The binder covers a surface of the cystatin domain-containing protein from Hymenolepididae that runs from the N-terminal segment, across several β-strands and their connecting loops, to the edge of a helix. This surface mixes nonpolar side chains with polar and charged ones.

Target sequence: MMPMCGGLTSPSRPTDDDLRILMPVVEKYLEEQCGQKPSSIKIVEVSRQIVAGVNYFAKVEHGGNVWHIRVHEQLPCYGGLVSVHSHKVAQPGDALDYF

The starting design is a helical minibinder of 82 residues: GREEFREMVSRFFASEEDFYEFYREFRKWARKKFGGRDYREFRSKEALREAFRAFLREVYRLSLPEEEFRLYFEEFYRFLFQ

Predicted structure:
Amino acid sequence: MMPMCGGLTSPSRPTDDDLRILMPVVEKYLEEQCGQKPSSIKIVEVSRQIVAGVNYFAKVEHGGNVWHIRVHEQLPCYGGLVSVHSHKVAQPGDALDYF
Amino acid sequence: GREEFREMVSRFFASEEDFYEFYREFRKWARKKFGGRDYREFRSKEALREAFRAFLREVYRLSLPEEEFRLYFEEFYRFLFQ
């Protein structure tokens, strides 16, 4: 039986709280993946999924590229760690979706 | 019924297990926050809605856009009082 993969919210512009949670780990991840700090970072859309914590799926524009980045936030009782799970390279028109 | 429950879970949660964990955390948080009272003792739907908003922020560190929040709260409310 496949696990249910539902519960992804409709993509929306990030809230201020989304940005506070996501920007630090996205910036660090992009620097690690690209070998240098990106010239620009903009999180343009976010979708969220409740797990044991929250999964965020973010459409991120950086230096002329578009990536979809999946971030996991643990519940506080598990330590509250926020970390990037994975990313995929995307086109500007690609819908933000589960991966 | 069970079909309505599955629809709610699939709309807002990755799995039934994640939903039940969320529900247990909500009840635990609410009892601690409000002096041992259960959610059924809230005086109004509005009071419960604001408590639910606080729960999401305090436990899940999650702030949803208002439109999505309202949908989520209405489904959770239906589950609580069906």

All structures and binding effects described here are computed, and none has been measured. The starting design has no reliably predicted position on the target. Each candidate makes substitutions in the best binder so far, called the working design, and is compared with it.

## Candidate 1: Y72F

The interaction made by the Y72F variant is predicted to gain strength over the starting design. The binder now takes a defined position, with F72 in its fourth helix resting against target I50. Removing the hydroxyl leaves a wholly nonpolar ring, which probably suits the isoleucine better. Y72F is carried forward.

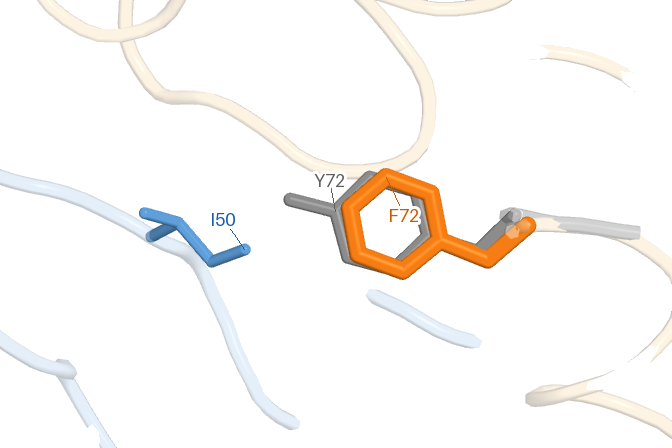
Y72F beside target I50, with the old side chain in gray, the new one in orange and the target in blue. Throughout, dashed lines are the polar contacts of just the one model drawn; the text counts only contacts that most of the models share.

## Candidate 2: A30F and L64F

Adding A30F and L64F to the binder should make binding weaker. Beforehand, A30 in the binder's second helix has no stable target contact, and its loop residue L64 grazes target T9 and R48. The variant cannot be placed reliably. Either larger side chain could be responsible, and the pair is dropped.

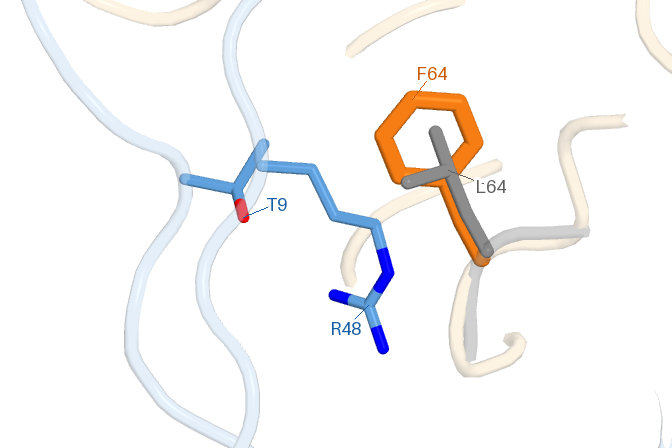
L64F near target T9 and R48, with the variant superimposed on the earlier design's pose.

## Candidate 3: S63Y

The binding prediction for S63Y is a large loss. Binder S63, in a loop, lies against target D17 and hydrogen-bonds to it, whereas the variant has no dependable pose. Tyrosine also carries a hydroxyl, but probably holds it too far out to meet the same carboxylate. Serine stays.

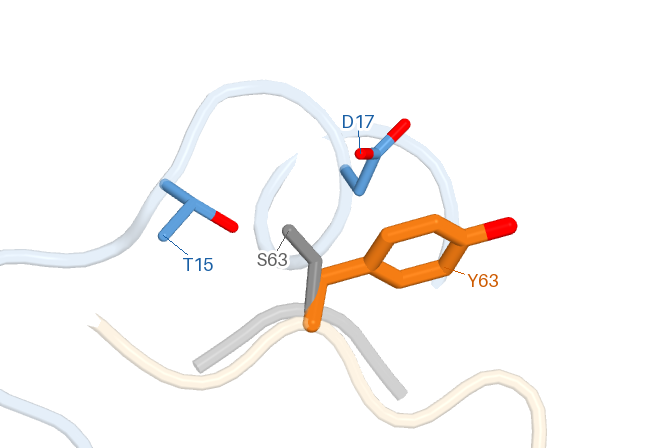
S63Y with target T15 and D17.

## Candidate 4: A47E

The A47E variant is set against the working design, and its predicted binding is about the same. Neither alanine nor glutamate at this position in the third helix makes lasting contact with the target, which is consistent with the added charge mattering little. The substitution is not retained.

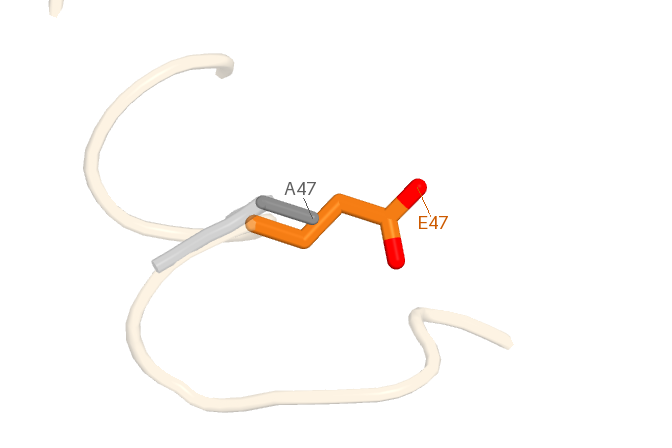
A47E, with no target residue close enough to be drawn.

## Candidate 5: R11Q and E25M

Consider R11Q with E25M, a pair predicted to help binding. In the binder's first helix, Q11 brushes target G7, L8 and T9, as the arginine does. In its second helix, M25 packs against target L75, where glutamate has no persistent contact. Elsewhere, binder E68 gains a salt bridge to target R48, and the backbone of binder R61 loses a hydrogen bond to target Y56. The nonpolar methionine contact is a plausible contributor, though the two effects cannot be separated. Both substitutions are kept.

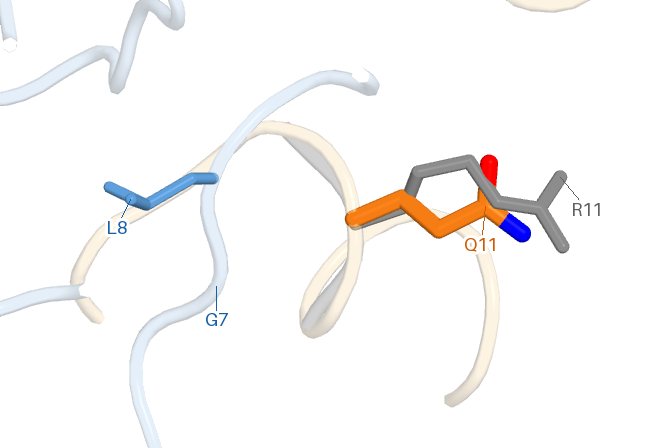
R11Q beside target G7 and L8.

## Candidate 6: E68M

The modelled interaction of the E68M variant gains strength over the working design. E68, in the binder's fourth helix, touches target S10, hydrogen-bonds to its backbone and forms a salt bridge with target R48. Methionine instead lies against target T9 and S10, while binder R61 loses a hydrogen bond to the backbone of target G80. The gain despite these lost polar bonds suggests that nonpolar packing is worth more here, perhaps because stripping water from a carboxylate is costly. E68M joins the working design.

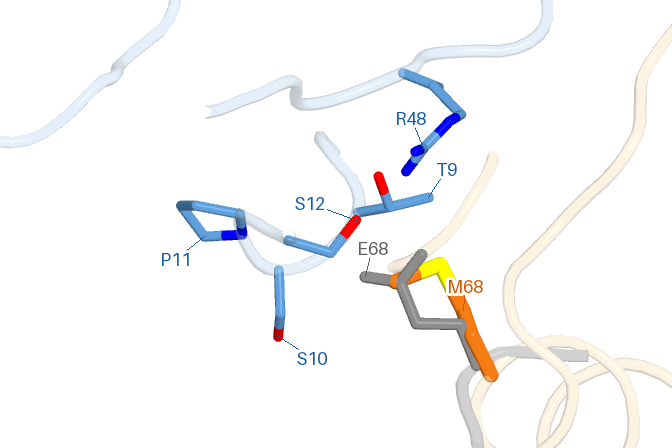
E68M with target T9, S10, P11, S12 and R48.

## Candidate 7: E50R

Adding E50R is expected to make binding much weaker. E50, in the binder's third helix, does not steadily touch the target, yet the variant has no trustworthy placement. The contacts do not explain the effect of this charge reversal, which is discarded.

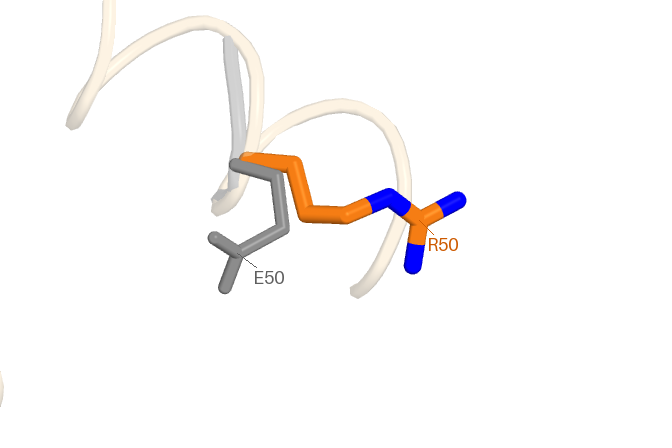
E50R superimposed on the earlier design's pose, with no target residue near enough to be drawn.

## Candidate 8: R49M

The computed verdict on R49M is a large loss of binding. Neither side chain at this third-helix position engages the target consistently, so the contacts offer no explanation. The arginine may matter within the binder itself, and it stays.

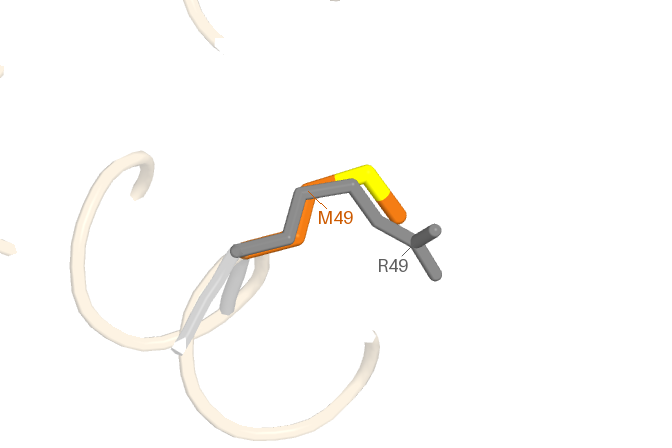
R49M, with no target residue within drawing distance.

## Candidate 9: E50R and L64F

Set against the working design, the variant with E50R and L64F is far inferior in predicted binding. Binder position 50 still lacks a stable target contact, while position 64 exchanges a glancing contact with target R48 for one with target T9. E50R is strongly unfavorable alone and could account for the loss. Neither substitution is adopted.

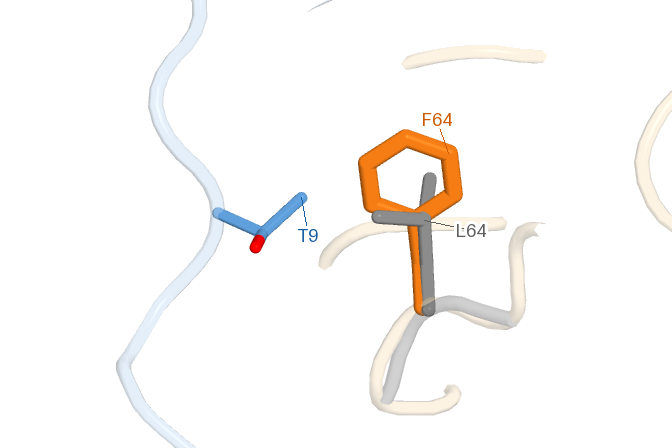
L64F near target T9, with the old binder superimposed on the new pose.

## Candidate 10: R49M and L64F

Take next R49M with L64F, which is predicted to hurt binding greatly. Binder position 49 again has no regular partner on the target, but F64 settles against target R48, which leucine only grazes. That closer contact does not rescue a binder carrying R49M, and the pair is set aside.

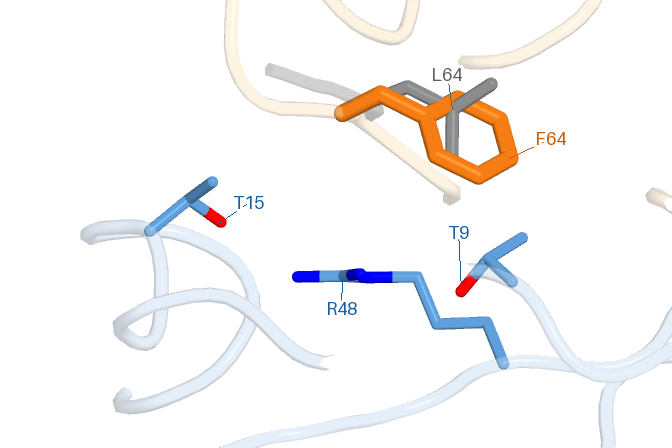
L64F with target T9, T15 and R48.

## Candidate 11: E7R and L64F

With E7R and L64F, the interaction is predicted to gain strength over the working design. Position 7, in the binder's first helix, makes no lasting target contact with either charge. Binder F64 again packs against target R48, where a flat ring can offer the arginine a broader surface than leucine does. Nearby, binder R61 recovers its hydrogen bond to the backbone of target G80, and binder S63 gains one to target T15. A better-seated loop may explain the gain, but neither substitution is tested alone. Both are carried forward.

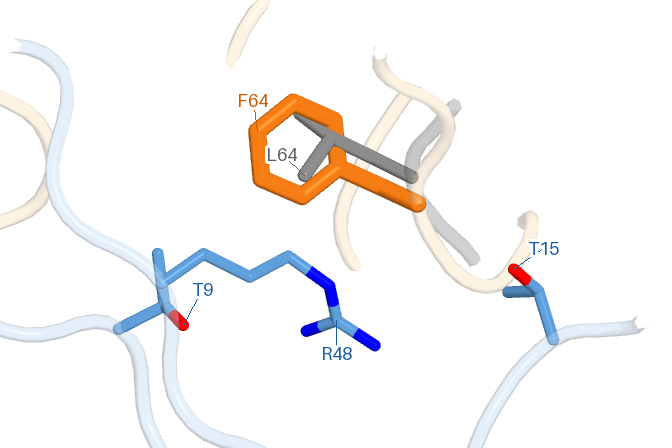
L64F with target T9, T15 and R48.

## Candidate 12: R61Q and L62F

Introducing R61Q and L62F should, by prediction, make binding far weaker. In this binder loop, R61 contacts target E73 and P76, forms a salt bridge with that glutamate and hydrogen-bonds to the backbone of target G80. Binder L62 nestles among target R48, I50 and V54. The variant has no convincing pose. Glutamine cannot supply the charge, and phenylalanine may crowd the leucine's site, so either could be responsible. Both are rejected.

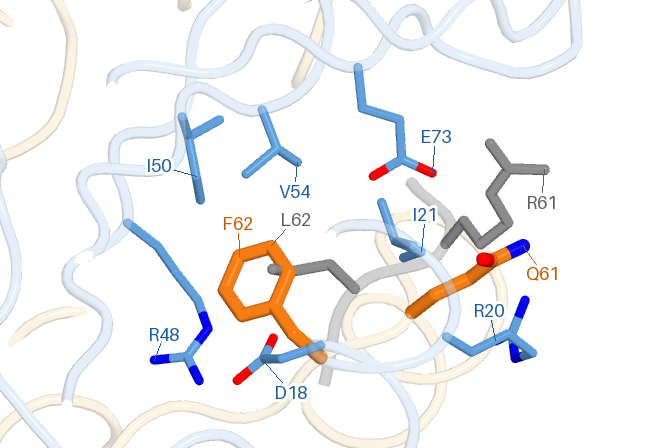
R61Q and L62F amid target residues including R48, I50, V54 and E73.

## Candidate 13: F13I and R57K

The predicted result of F13I with R57K is a large loss of binding. At binder loop position 13, isoleucine preserves packing against target I50 but loses the backbone hydrogen bond with target G7. In the third helix, lysine keeps the charge of binder R57 but not its salt bridge to target D17, possibly because its reach is shorter.

Elsewhere, binder D18, E21 and M25 gain contacts with target A52, Y78 and C77, respectively. However, binder F12 loses its packing against target T9 and its backbone bond with target I50, and binder R61 no longer packs against target E73. The new contacts apparently do not compensate, and the working design stands.

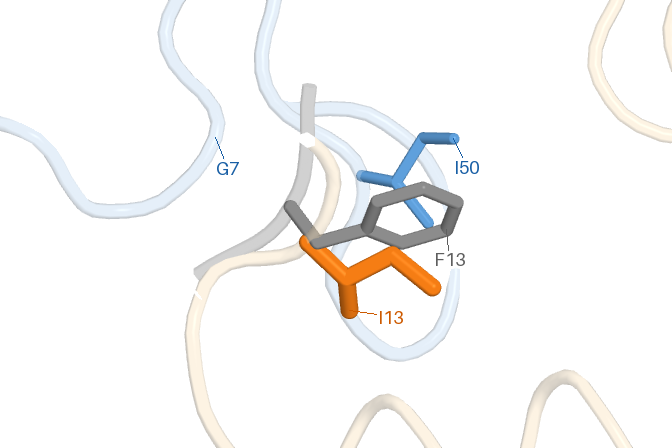
F13I beside target G7 and I50.

## Candidate 14: F13N and F22M

Compared with the working design, the variant carrying F13N and F22M shows far inferior computed binding. Binder F13 and second-helix F22 both press against target I50, and F13 also pairs its backbone with that of target G7. No reliable pose remains after the change. A polar amide and a flexible methionine probably cover the isoleucine less well than the rings, though their separate effects are unknown. Both phenylalanines stay.

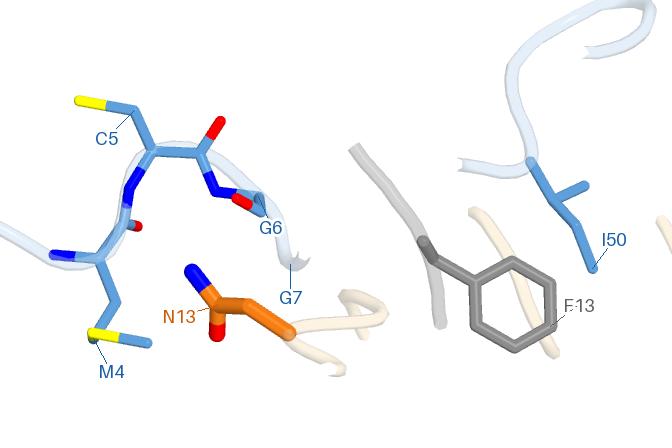
F13N superimposed on the earlier design's pose, with target M4, C5, G6, G7 and I50.

## Candidate 15: S10R and Q11G

Consider S10R with Q11G, which is expected to hurt binding severely. In the binder's first helix, S10 and Q11 form backbone-to-backbone hydrogen bonds with target G7 and T9, respectively. The variant's position is uncertain. Such bonds depend on local shape, which a bulky arginine or a flexible glycine could disturb. Neither substitution is kept.

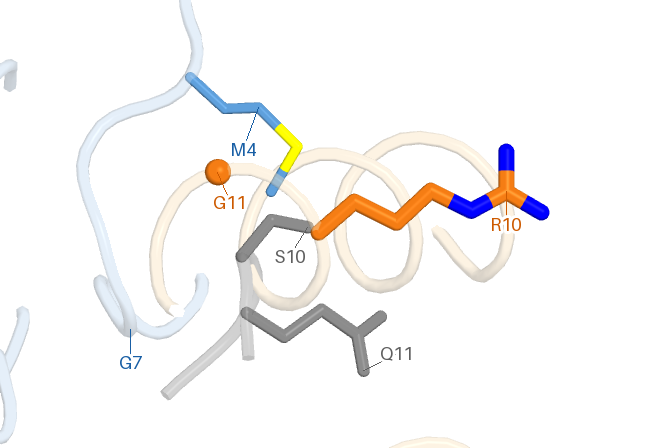
S10R and Q11G near target M4 and G7.

## Candidate 16: D18S and V59I

With D18S and V59I, the modelled interaction loses a great deal of strength against the working design. D18 in the binder's second helix rests on target V51, while V59 in its third helix lightly touches target L75 and P76. The variant finds no well-defined pose. Serine may offer too little surface, or isoleucine may disturb helix packing, and the pair is dropped.

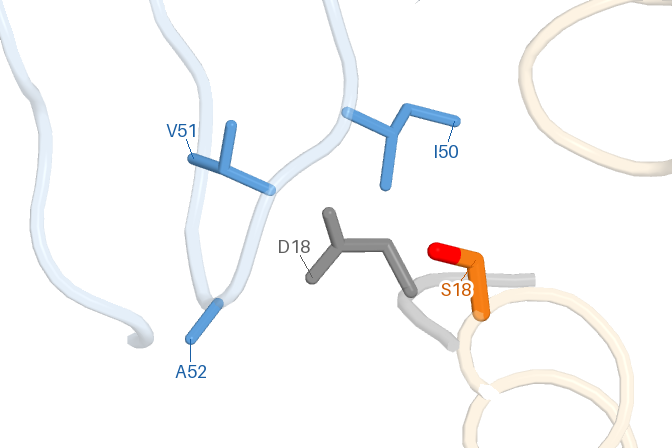
D18S superimposed on the earlier design's pose, with target I50, V51 and A52.

## Candidate 17: V9E and F64Y

Adding V9E and F64Y is predicted to make binding much weaker. Position 9 in the binder's first helix loses its faint contact with target G7, and the ring at binder position 64 moves from target R48 to T9 as the pose shifts. Binder E21 gains contacts with target A52 and Y78, but binder F12 leaves target T9, and both F12 and A14 lose their backbone bonds with target I50. That lost pairing may explain the result, whichever substitution causes it. Neither is retained.

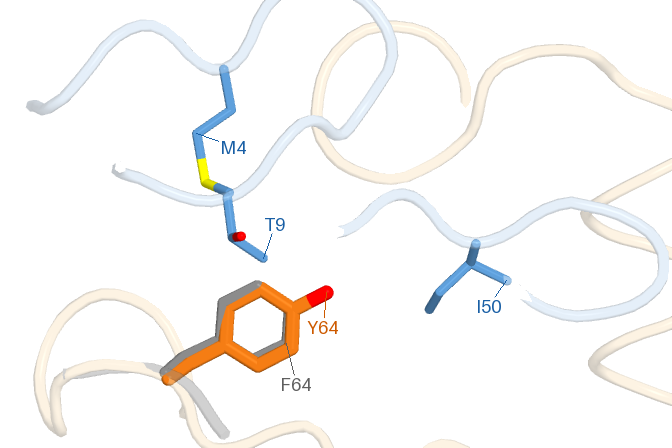
F64Y with target M4, T9 and I50, with the old binder superimposed on the new pose.

## Candidate 18: S10T and D18M

The binding prediction for S10T with D18M is a large loss. In the working design, binder S10 pairs with the backbone of target G7 and binder D18 lies against target V51, but the variant cannot be positioned with confidence. Threonine's branching may strain the helical backbone, or methionine may fit poorly in place of the shorter aspartate. The pair is discarded.

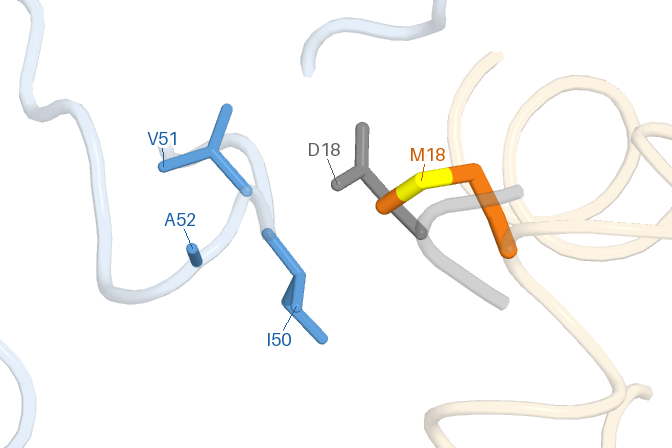
D18M superimposed on the earlier design's pose, with target I50, V51 and A52.

## The resulting design and its interface

The best design overall is candidate 11, which carries E7R, R11Q, E25M, L64F, E68M and Y72F. It is predicted to bind far better than the starting design, and its interface is modelled with confidence.

Final sequence: GREEFRRMVSQFFASEEDFYEFYRMFRKWARKKFGGRDYREFRSKEALREAFRAFLREVYRLSFPEEMFRLFFEEFYRFLFQ

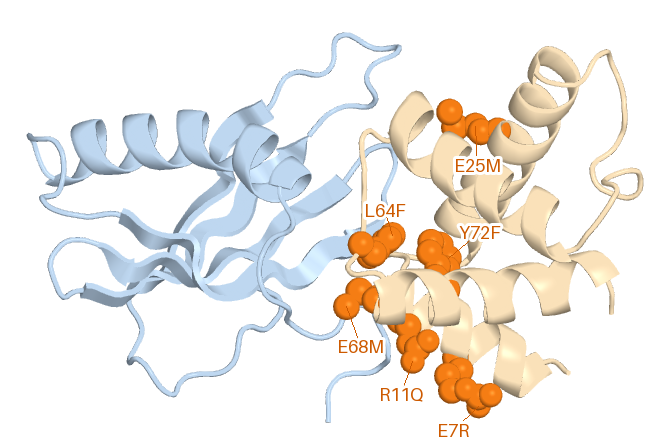
The whole final complex, with the target in pale blue, the binder in pale orange and the side chains that differ from the start as orange spheres.

The predictions favor a binder that surrounds target I50 with nonpolar, mostly aromatic side chains, here F13, F22, Y60, L62 and F72. Phenylalanine is preferred to tyrosine at binder position 72, and methionine to glutamate at position 68, beside target T9 and S10. Binder M25 against target L75 and binder F64 against target R48 extend the packing, although each enters with a second substitution.

The favored polar contacts appear to depend on precise geometry. The binder backbone from S10 to A14 hydrogen-bonds with the backbone of target G6, G7, T9 and I50. Arginines at binder positions 57 and 61 meet target D17 and E73, and a small hydroxyl-bearing serine at position 63 reaches target T15 and D17.

The predictions argue against tyrosine at binder position 63, and against the tested pairs that alter the backbone-bonding segment, replace R61 and L62, or remove D18 from beside target V51. They also favor keeping binder R49 and E50, whose tested replacements are costly even though neither residue makes a lasting contact with the target.